# Tuning a nanobody against a methyltransferase

The target is methylated-DNA--protein-cysteine methyltransferase from Coriobacteriales.

Target sequence: MMYSTYEPTLIAPLVLGSEDGTSLCACQFTSGRDAAKFCWDGAERSDQAPVFCQARSWLDRYFAGEAPDPTRLCLAPRGTTFQQAVWEALLTIPYGQTVTYGWVARRVSDMRGSRTSPRAVGGAVGANPIGIIVPCHRVVGADGSLTGFGGGIKAKVALLEHEGVALTGLTVPTRGTAL

Starting nanobody, numbered sequentially along the chain: QVQLVESGGGLVQAGGSLRLSCAASGLTNDLKAMAWFRRAPGKEREFVAAINLSFGTTYYADSVKGRFTISRDHAKNTVSLQMNSLRPEDTAVYYCAATREMLYERLGLPDFYDYWGQGTRVTVSA

Backbone model:
């Protein structure tokens, strides 16, 4: 396991991870619940690995206000086949738009040929190991709730505002909202 | 549309290795998965391996797990099948297939795939 970091001005730093130096397996927030999602102890820091140079270049364009194509990166998130289907559906959410957990569940049901629930999808969305690039921040509750984001609500709001999403009609959860 | 061209088939002795390649050309941007199938003389087409083109996740038939490796070159739109520890029962025509749909439970089904190559013959001698 190799890692590097990315330090945007908009949000707390990100940890970038790769198993092979050519495919990205993690882009982890250092804020919110995700700060403890993966233990980087014993991982080798490798700032010059091609995968991290490519990921930082992609993130530079994203934070500069561009909408870079995530499929230009070699992405290899670890997960179950159900999680993979959810993360693939996330890749189809356009920059500057939001969708509901129900929308994602319908897309995943089409991919799998069987019905899935918004609740099951919510767990997989939260387990997304490649934040921003696989755009889990673009998923909101049916009522506009911003719950369930592992990078923390401040980061989610910042990313959505950065993308030009109008926050009117979205709700900022407080501790104790139904998750 | 999409054209698939297999290469790398041939005659090999049991225990040997062979690498098949499949080049995809045409309107390839929307492909979601590619796979290898095989047809032995007198038998129906059998799933061998598939790869998801979004994240590179691989799937194998039980008969080839641990011996065959499917991989892709992301930049070149090429999918390969490395076949090791070959057995006479691996003798078949091997077909590359591709689809624009992503149905994980159907990756092993021939009817799921929209595009097919002409096939490349692999013969494994005792």
């Amino acid at each position: 396991m190799m890692y590097s970091t990315y330090e945007p001005t908009l949000i707390a730093p990100l940890v970038l991870g790769s198993e092979d130096g050519t495919s990205l397996c993690a882009c982890q927030f250092t804020s919110g619940r995700d700060a403890a999602k993966f233990c980087w102890d014993g991982a080798e820091r490798s700032d010059q690995a091609p995968v991290f140079c490519q990921a930082r270049s992609w993130l530079d364009r994203y934070f500069a206000g561009e909408a870079p194509d995530p499929t230009r990166l070699c992405l290899a998130p670890r997960g179950t086949t159900f999680q993979q289907a959810v993360w693939e559906a996330l890749l189809t959410i356009p920059y500057g738009q939001t969708v509901t957990y129900g929308w994602v569940a319908r897309r995943v049901s089409d991919m799998r040929g069987s019905r899935t629930s918004p609740r099951a999808v919510g767990g997989a969305v939260g387990a997304n190991p490649i934040g921003i690039i696989v755009p889990c921040h673009r998923v909101v509750g049916a009522d506009g709730s911003l719950t369930g984001f592992g990078g923390g609500i401040k980061a989610k709001v910042a990313l959505l505002e950065h993308e030009g999403v109008a926050l009117t009609g979205l709700t900022v959860p407080t501790r104790g909202t139904a998750l | 549309q999409v054209q698939l061209v297999e290469s790398g088939g041939g005659l090999v002795q049991a225990g040997g290795s062979l690498r098949l390649s499949c080049a995809a050309s045409g309107l390839t941007n929307d492909l979601k998965a590619m796979a290898w199938f095989r047809r032995a003389p007198g038998k129906e087409r059998e799933f061998v391996a598939a790869i998801n083109l979004s994240f590179g996740t691989t799937y194998y038939a039980d008969s080839v797990k641990g011996r065959f490796t499917i991989s892709r070159d992301h930049a070149k739109n090429t999918v390969s099948l490395q076949m090791n520890s070959l057995r006479p029962e691996d003798t078949a025509v091997y077909y590359c297939a591709a689809t624009r749909e992503m149905l994980y439970e159907r990756l092993g089904l021939p009817d799921f795939y929209d595009y097919w190559g002409q096939g490349t013959r692999v013969t494994v001698s005792a």

All structures and binding changes here come from computational predictions, not from measurements.

## 1. F55->Y

The nanobody's CDR2 mutation F55->Y ranks worse than the starting design, which remains the template, the best design so far. F55 rests against L75 and P77 in a target loop and W87, E88 and L91 in a target helix. With tyrosine, the model cannot place the nanobody reliably. The patch is mostly hydrophobic, so the added hydroxyl may be crowded or lack a partner.

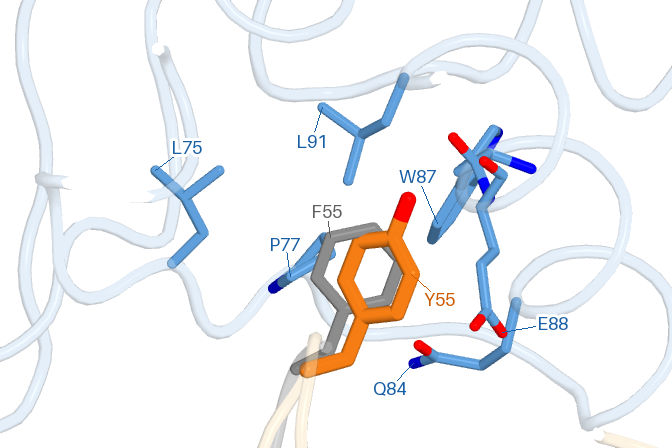
F55->Y laid onto the earlier design's pose, with the old side chain in gray, the new one in orange and target residues L75, P77, Q84, W87, E88 and L91 in blue. Here and below, any dashes link polar atoms that lie close in one sampled model; some don't hold up in repeat predictions, and the text doesn't count them.

## 2. N52->R

Also in CDR2, N52->R is predicted to be advantageous and becomes the template. Asparagine makes a hydrogen bond to the target's E88, whereas arginine forms a salt bridge with it. Pairing a positive charge with this acidic side chain probably explains the gain. The nanobody's M102 also picks up contacts with target T92 and M111.

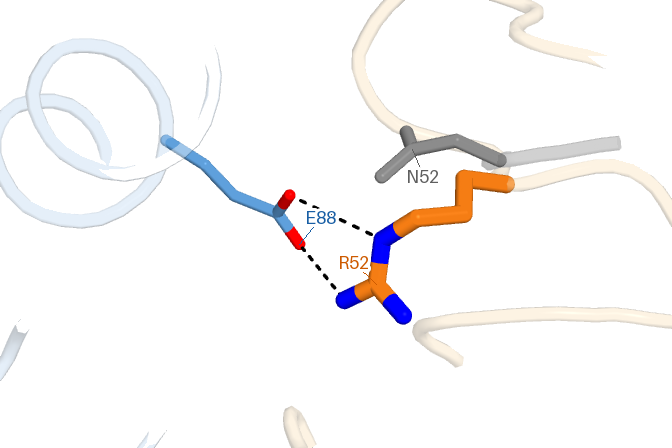
N52->R beside target residue E88.

## 3. F55->R

The F55->R variant ranks far worse, and the template stands. Phenylalanine covers its nonpolar patch, which now includes target V134, while the arginine variant has no dependable binding geometry. Although target E88 is close, this site seems to need a hydrophobic surface much more than another positive charge.

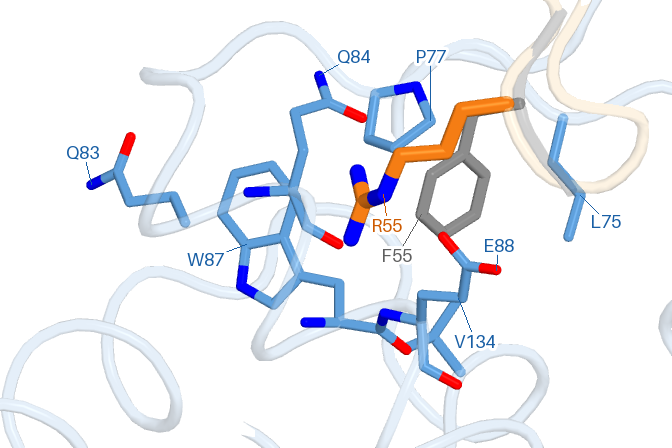
F55->R overlaid on the earlier pose, among target residues including L75, P77, W87 and E88.

## 4. S54->A

S54->A, in CDR2, is superior by the score and is carried forward alongside R52. Serine both touches the target's E88 and hydrogen-bonds to it; alanine keeps only the packing. That bond is evidently dispensable, perhaps because the nanobody's R52 already gives E88 a polar partner and a methyl group is easier to bury than a hydroxyl.

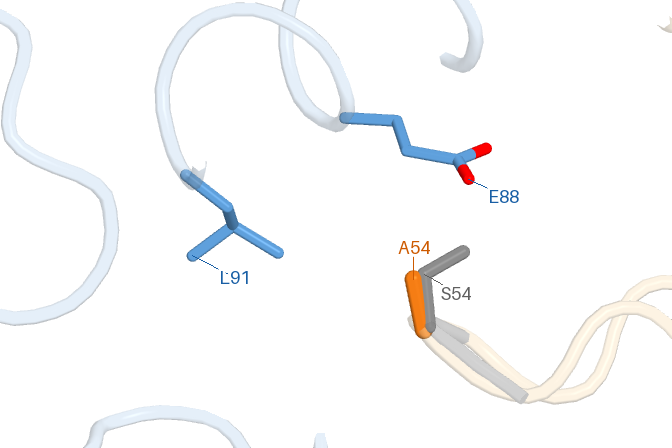
S54->A with target residues E88 and L91.

## 5. K32->L

With K32->L in CDR1, the nanobody is expected to be a weaker binder, so lysine stays. K32 has no consistent contact with the target, and leucine only grazes target E88 and T92. Elsewhere, the nanobody's R52 gains packing against target E88 and its M102 against target A89 and R107, while framework H74 loses its contact with target R72. These shifts do not clearly explain the decline, but they show that new contacts need not mean a better design.

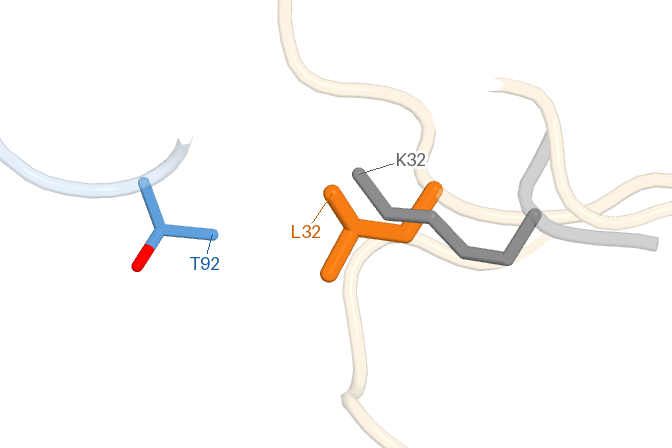
K32->L near target residue T92.

## 6. L103->M

In CDR3, L103->M is predicted to be tolerated, ranking about level with the template without replacing it. Leucine lies against the target's M111, while methionine only brushes D110 and M111. Contacts from nanobody Y104 to target A85 and from nanobody E105 to target R112 also disappear. In this setting, those interactions appear to count for little.

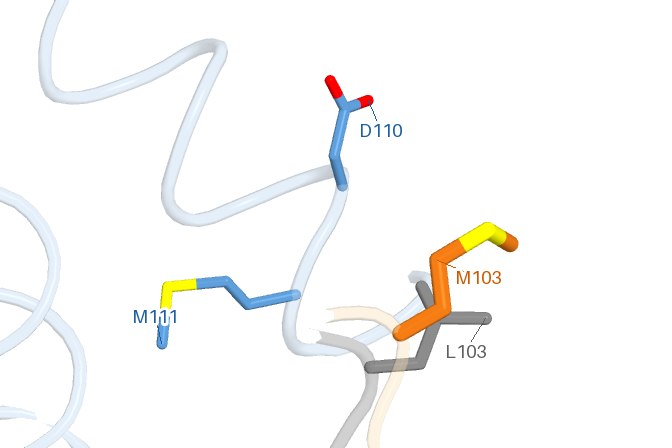
L103->M with target residues D110 and M111.

## 7. M102->L

The neighboring CDR3 mutation M102->L ranks about the same, and the template keeps methionine. M102 reaches target E88, T92 and M111. Leucine holds on to E88 and M111 but misses T92, while the nanobody's Y104 gains a contact with target Q84. Either medium-sized hydrophobic side chain seems able to cover this surface.

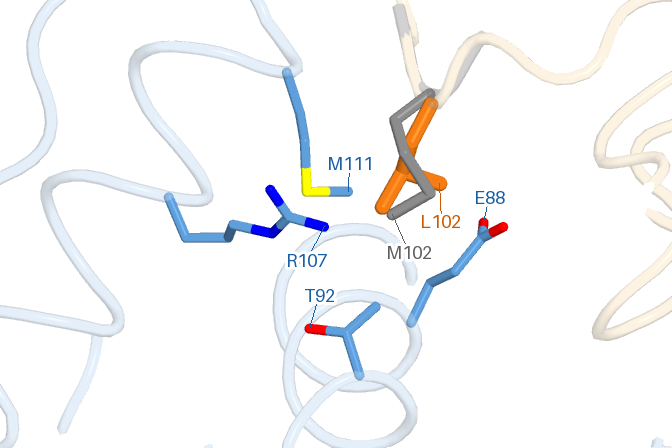
M102->L among target residues E88, T92, R107 and M111.

## 8. T57->S

T57->S, in CDR2, is neutral by the score and is not carried forward. Threonine makes only glancing contact with the target's Q84, whereas serine hydrogen-bonds to it. The new bond brings no clear benefit, possibly because both groups give up similar bonds to water in forming it.

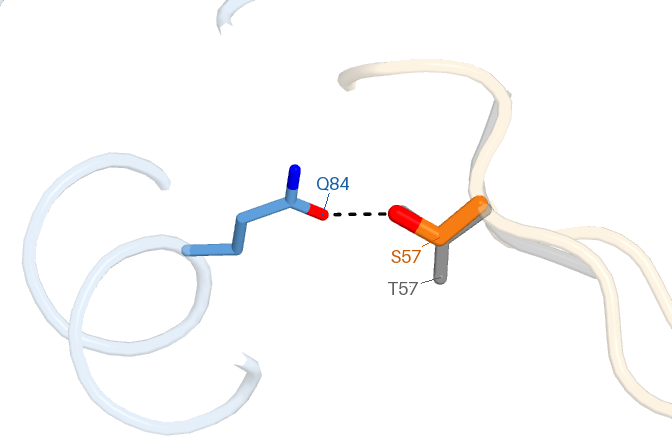
T57->S beside target residue Q84.

## 9. R52->L, F55->R and Y104->V

Combining R52->L and F55->R in CDR2 with Y104->V in CDR3 is predicted to be severely damaging, and the template is unchanged. In the template, R52 forms the salt bridge to target E88, F55 covers the hydrophobic patch, and Y104 touches target Q84, A85, E88 and M111. The variant yields no trustworthy complex to compare with this.

F55->R was very costly alone on an earlier template and could be enough to explain the result. The effects of the other two mutations cannot be separated from it.

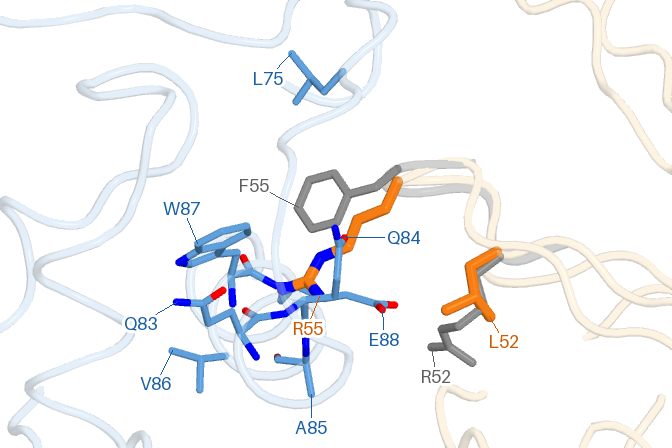
F55->R and R52->L laid onto the earlier pose, with target residues including L75, Q84, W87 and E88.

## 10. F55->K

F55->K is far inferior by the score and is dropped. Phenylalanine's contacts with target L75, P77, W87 and their neighbors give way to an uncertain placement of the nanobody. Lysine has a long hydrocarbon stem, but it ends in a charge that, like arginine's, is probably costly to bury here.

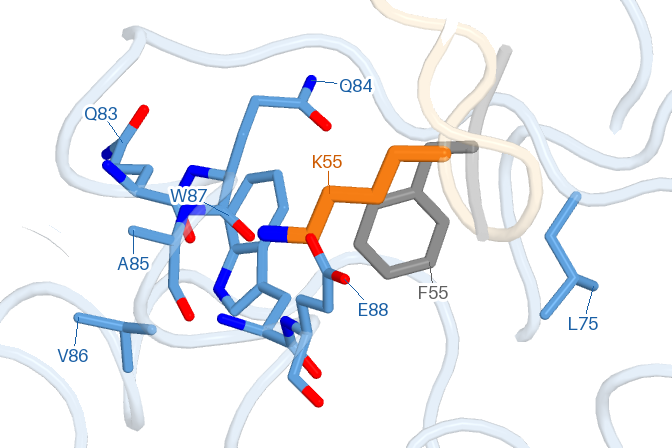
F55->K superimposed on the earlier pose, with target L75 and Q83 through E88.

## 11. Y104->A

The CDR3 variant Y104->A ranks worse, so the template retains tyrosine. Y104 hydrogen-bonds to target E88 and the backbone of Q84, and leans against A85 and M111. Alanine preserves only a backbone-to-backbone hydrogen bond with target M111. That link survives the loss of the ring, which suggests that the penalty comes from the missing side-chain packing, polar bonds or both.

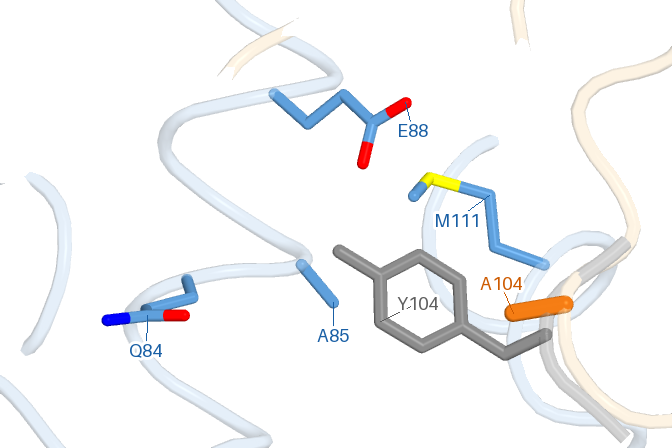
Y104->A with target residues Q84, A85, E88 and M111.

## 12. R52->Y

Back in CDR2, R52->Y is expected to give a much weaker binder, and arginine stays. The mutation removes the positive partner of target E88, and the model no longer settles on a convincing complex. Charge is unlikely to be the whole story, since neutral asparagine supports an interface in the starting design. The bulky, rigid ring may also fit poorly where a small amide or a flexible arginine can reach E88.

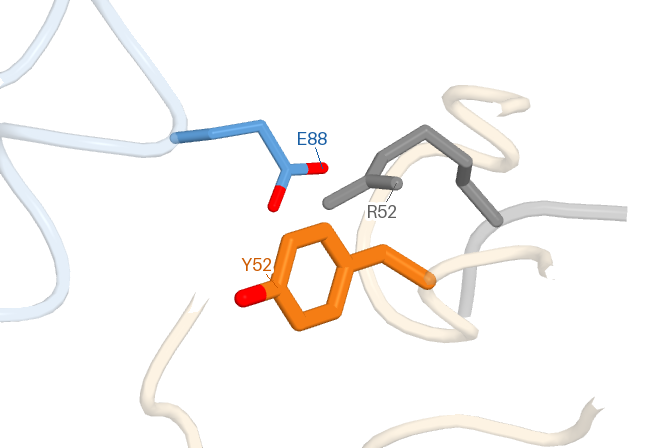
R52->Y next to target residue E88.

## 13. T57->Q

The CDR2 mutation T57->Q is predicted to be tolerated, with no real change in rank, and threonine remains. Glutamine turns a faint contact with target Q84 into both packing and a hydrogen bond. As with serine, closer engagement of Q84 goes unrewarded, suggesting that position 57 accepts polar side chains of different lengths without depending on their bonds.

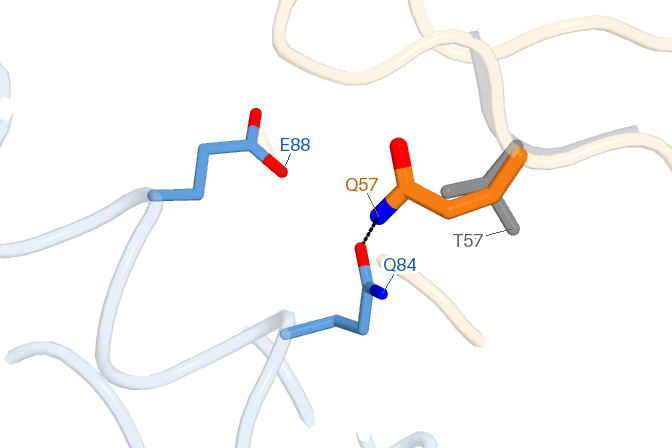
T57->Q with target residues Q84 and E88.

## 14. F55->N

F55->N ranks far below the template and is set aside. The ring that spans the target's loop and helix is gone, and no reliable bound arrangement emerges. Asparagine is uncharged, so the trouble at this position extends beyond positive charge. A short, polar amide is probably a poor cover for target L75, P77, W87 and L91.

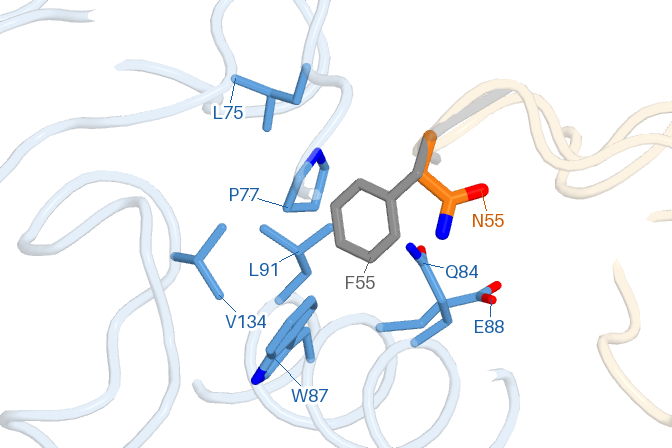
F55->N overlaid on the earlier pose, among target residues including L75, P77, W87, L91 and V134.

## 15. F55->L, L103->G and Y104->V

Together, F55->L in CDR2 and L103->G and Y104->V in CDR3 are predicted to be advantageous, and all three enter the template. L55 keeps phenylalanine's contacts with target L75, P77, W87, E88 and L91, losing V134 and adding Q84. The patch therefore seems to accept a hydrophobic side chain that is not aromatic.

In CDR3, G103 only skims target M111, where leucine was packed. V104 gives up tyrosine's hydrogen bonds to target Q84 and E88 and its contact with A85, but keeps the backbone bond to M111 and sits against M111 and R112. Elsewhere, nanobody T57 now packs against target Q84, and the nanobody's framework R72 hydrogen-bonds to the backbone of target L75.

Smaller side chains and a flexible glycine may let the surfaces settle together differently, but no single mutation can be given the credit.

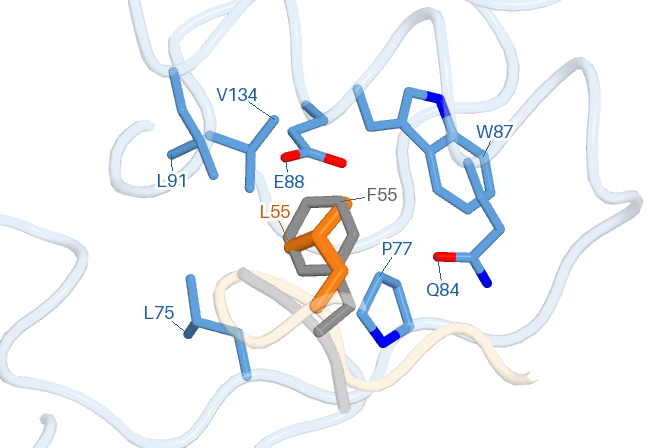
F55->L among target residues L75, P77, Q84, W87, E88, L91 and V134.

## 16. K32->L

On this template, the CDR1 mutation K32->L ranks far worse and is not kept. Neither lysine nor leucine makes a lasting contact with the target, although the nanobody's M102 loses its packing against target E88. The contacts hardly explain so large a drop. Since the mutation hurts in both backgrounds, lysine may act indirectly, by supporting the binding loops or adding positive charge near E88.

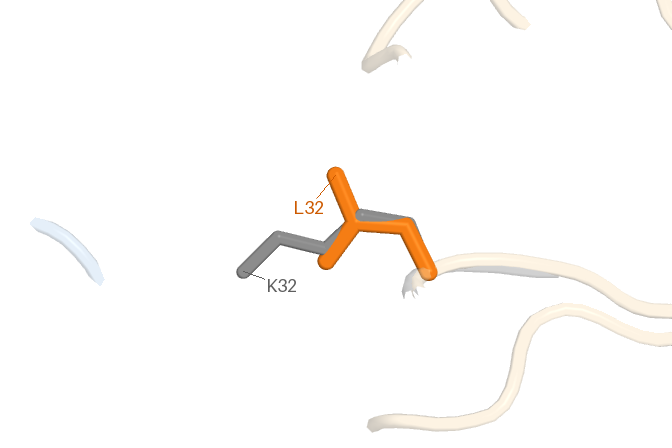
K32->L, with no target residue close enough to be drawn.

## 17. G103->M

G103->M, in CDR3, is predicted to be strongly damaging, so glycine stays. Glycine lightly touches target M111 and methionine lightly touches D110 and M111, a difference too small to account for the result. Methionine was about as good as leucine here when the nanobody carried F55 and Y104. Alongside L55 and V104, the loop may depend on glycine's small size or backbone freedom.

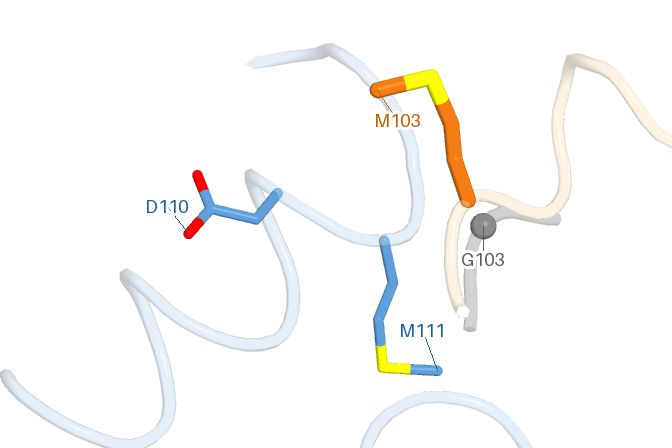
G103->M beside target residues D110 and M111.

## What this target wants from a binder

The best design is variant 15, which carries N52->R, S54->A, F55->L, L103->G and Y104->V. It ranks far better than the start, and its interface is predicted with moderate confidence.

Final sequence: QVQLVESGGGLVQAGGSLRLSCAASGLTNDLKAMAWFRRAPGKEREFVAAIRLALGTTYYADSVKGRFTISRDHAKNTVSLQMNSLRPEDTAVYYCAATREMGVERLGLPDFYDYWGQGTRVTVSA

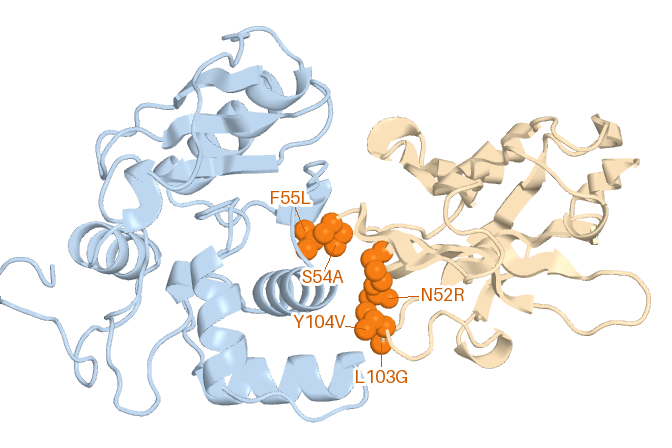
The whole final complex, with the target in pale blue, the nanobody in pale orange and the side chains that differ from the start as orange spheres.

The predictions favor a CDR2 that serves two neighboring features of the target. The patch formed by L75, P77, W87 and L91 calls for a hydrophobic side chain at nanobody position 55, either phenylalanine or, in the final combination, leucine. The acidic E88 is best matched by arginine at position 52, with alanine preferred to serine at 54.

In CDR3, the favored arrangement centers on target M111. Methionine or leucine at position 102 packs against it, and the backbones of nanobody V104 and E105 hydrogen-bond to its backbone. G103 and V104 are supported as a set with L55. The nanobody's framework residues R72 and H74 extend the interface by bonding to the backbones of target L75 and T71, respectively, though no variant tests their importance. Position 57 is permissive, with threonine, serine and glutamine ranking alike.

The predictions argue against tyrosine at nanobody position 55 and, much more strongly, against arginine, lysine or asparagine there. They also disfavor tyrosine at 52, trimming Y104 to alanine, and methionine at 103 in the final loop. At position 32 they favor keeping lysine over leucine, even though it has no stable contact with the target.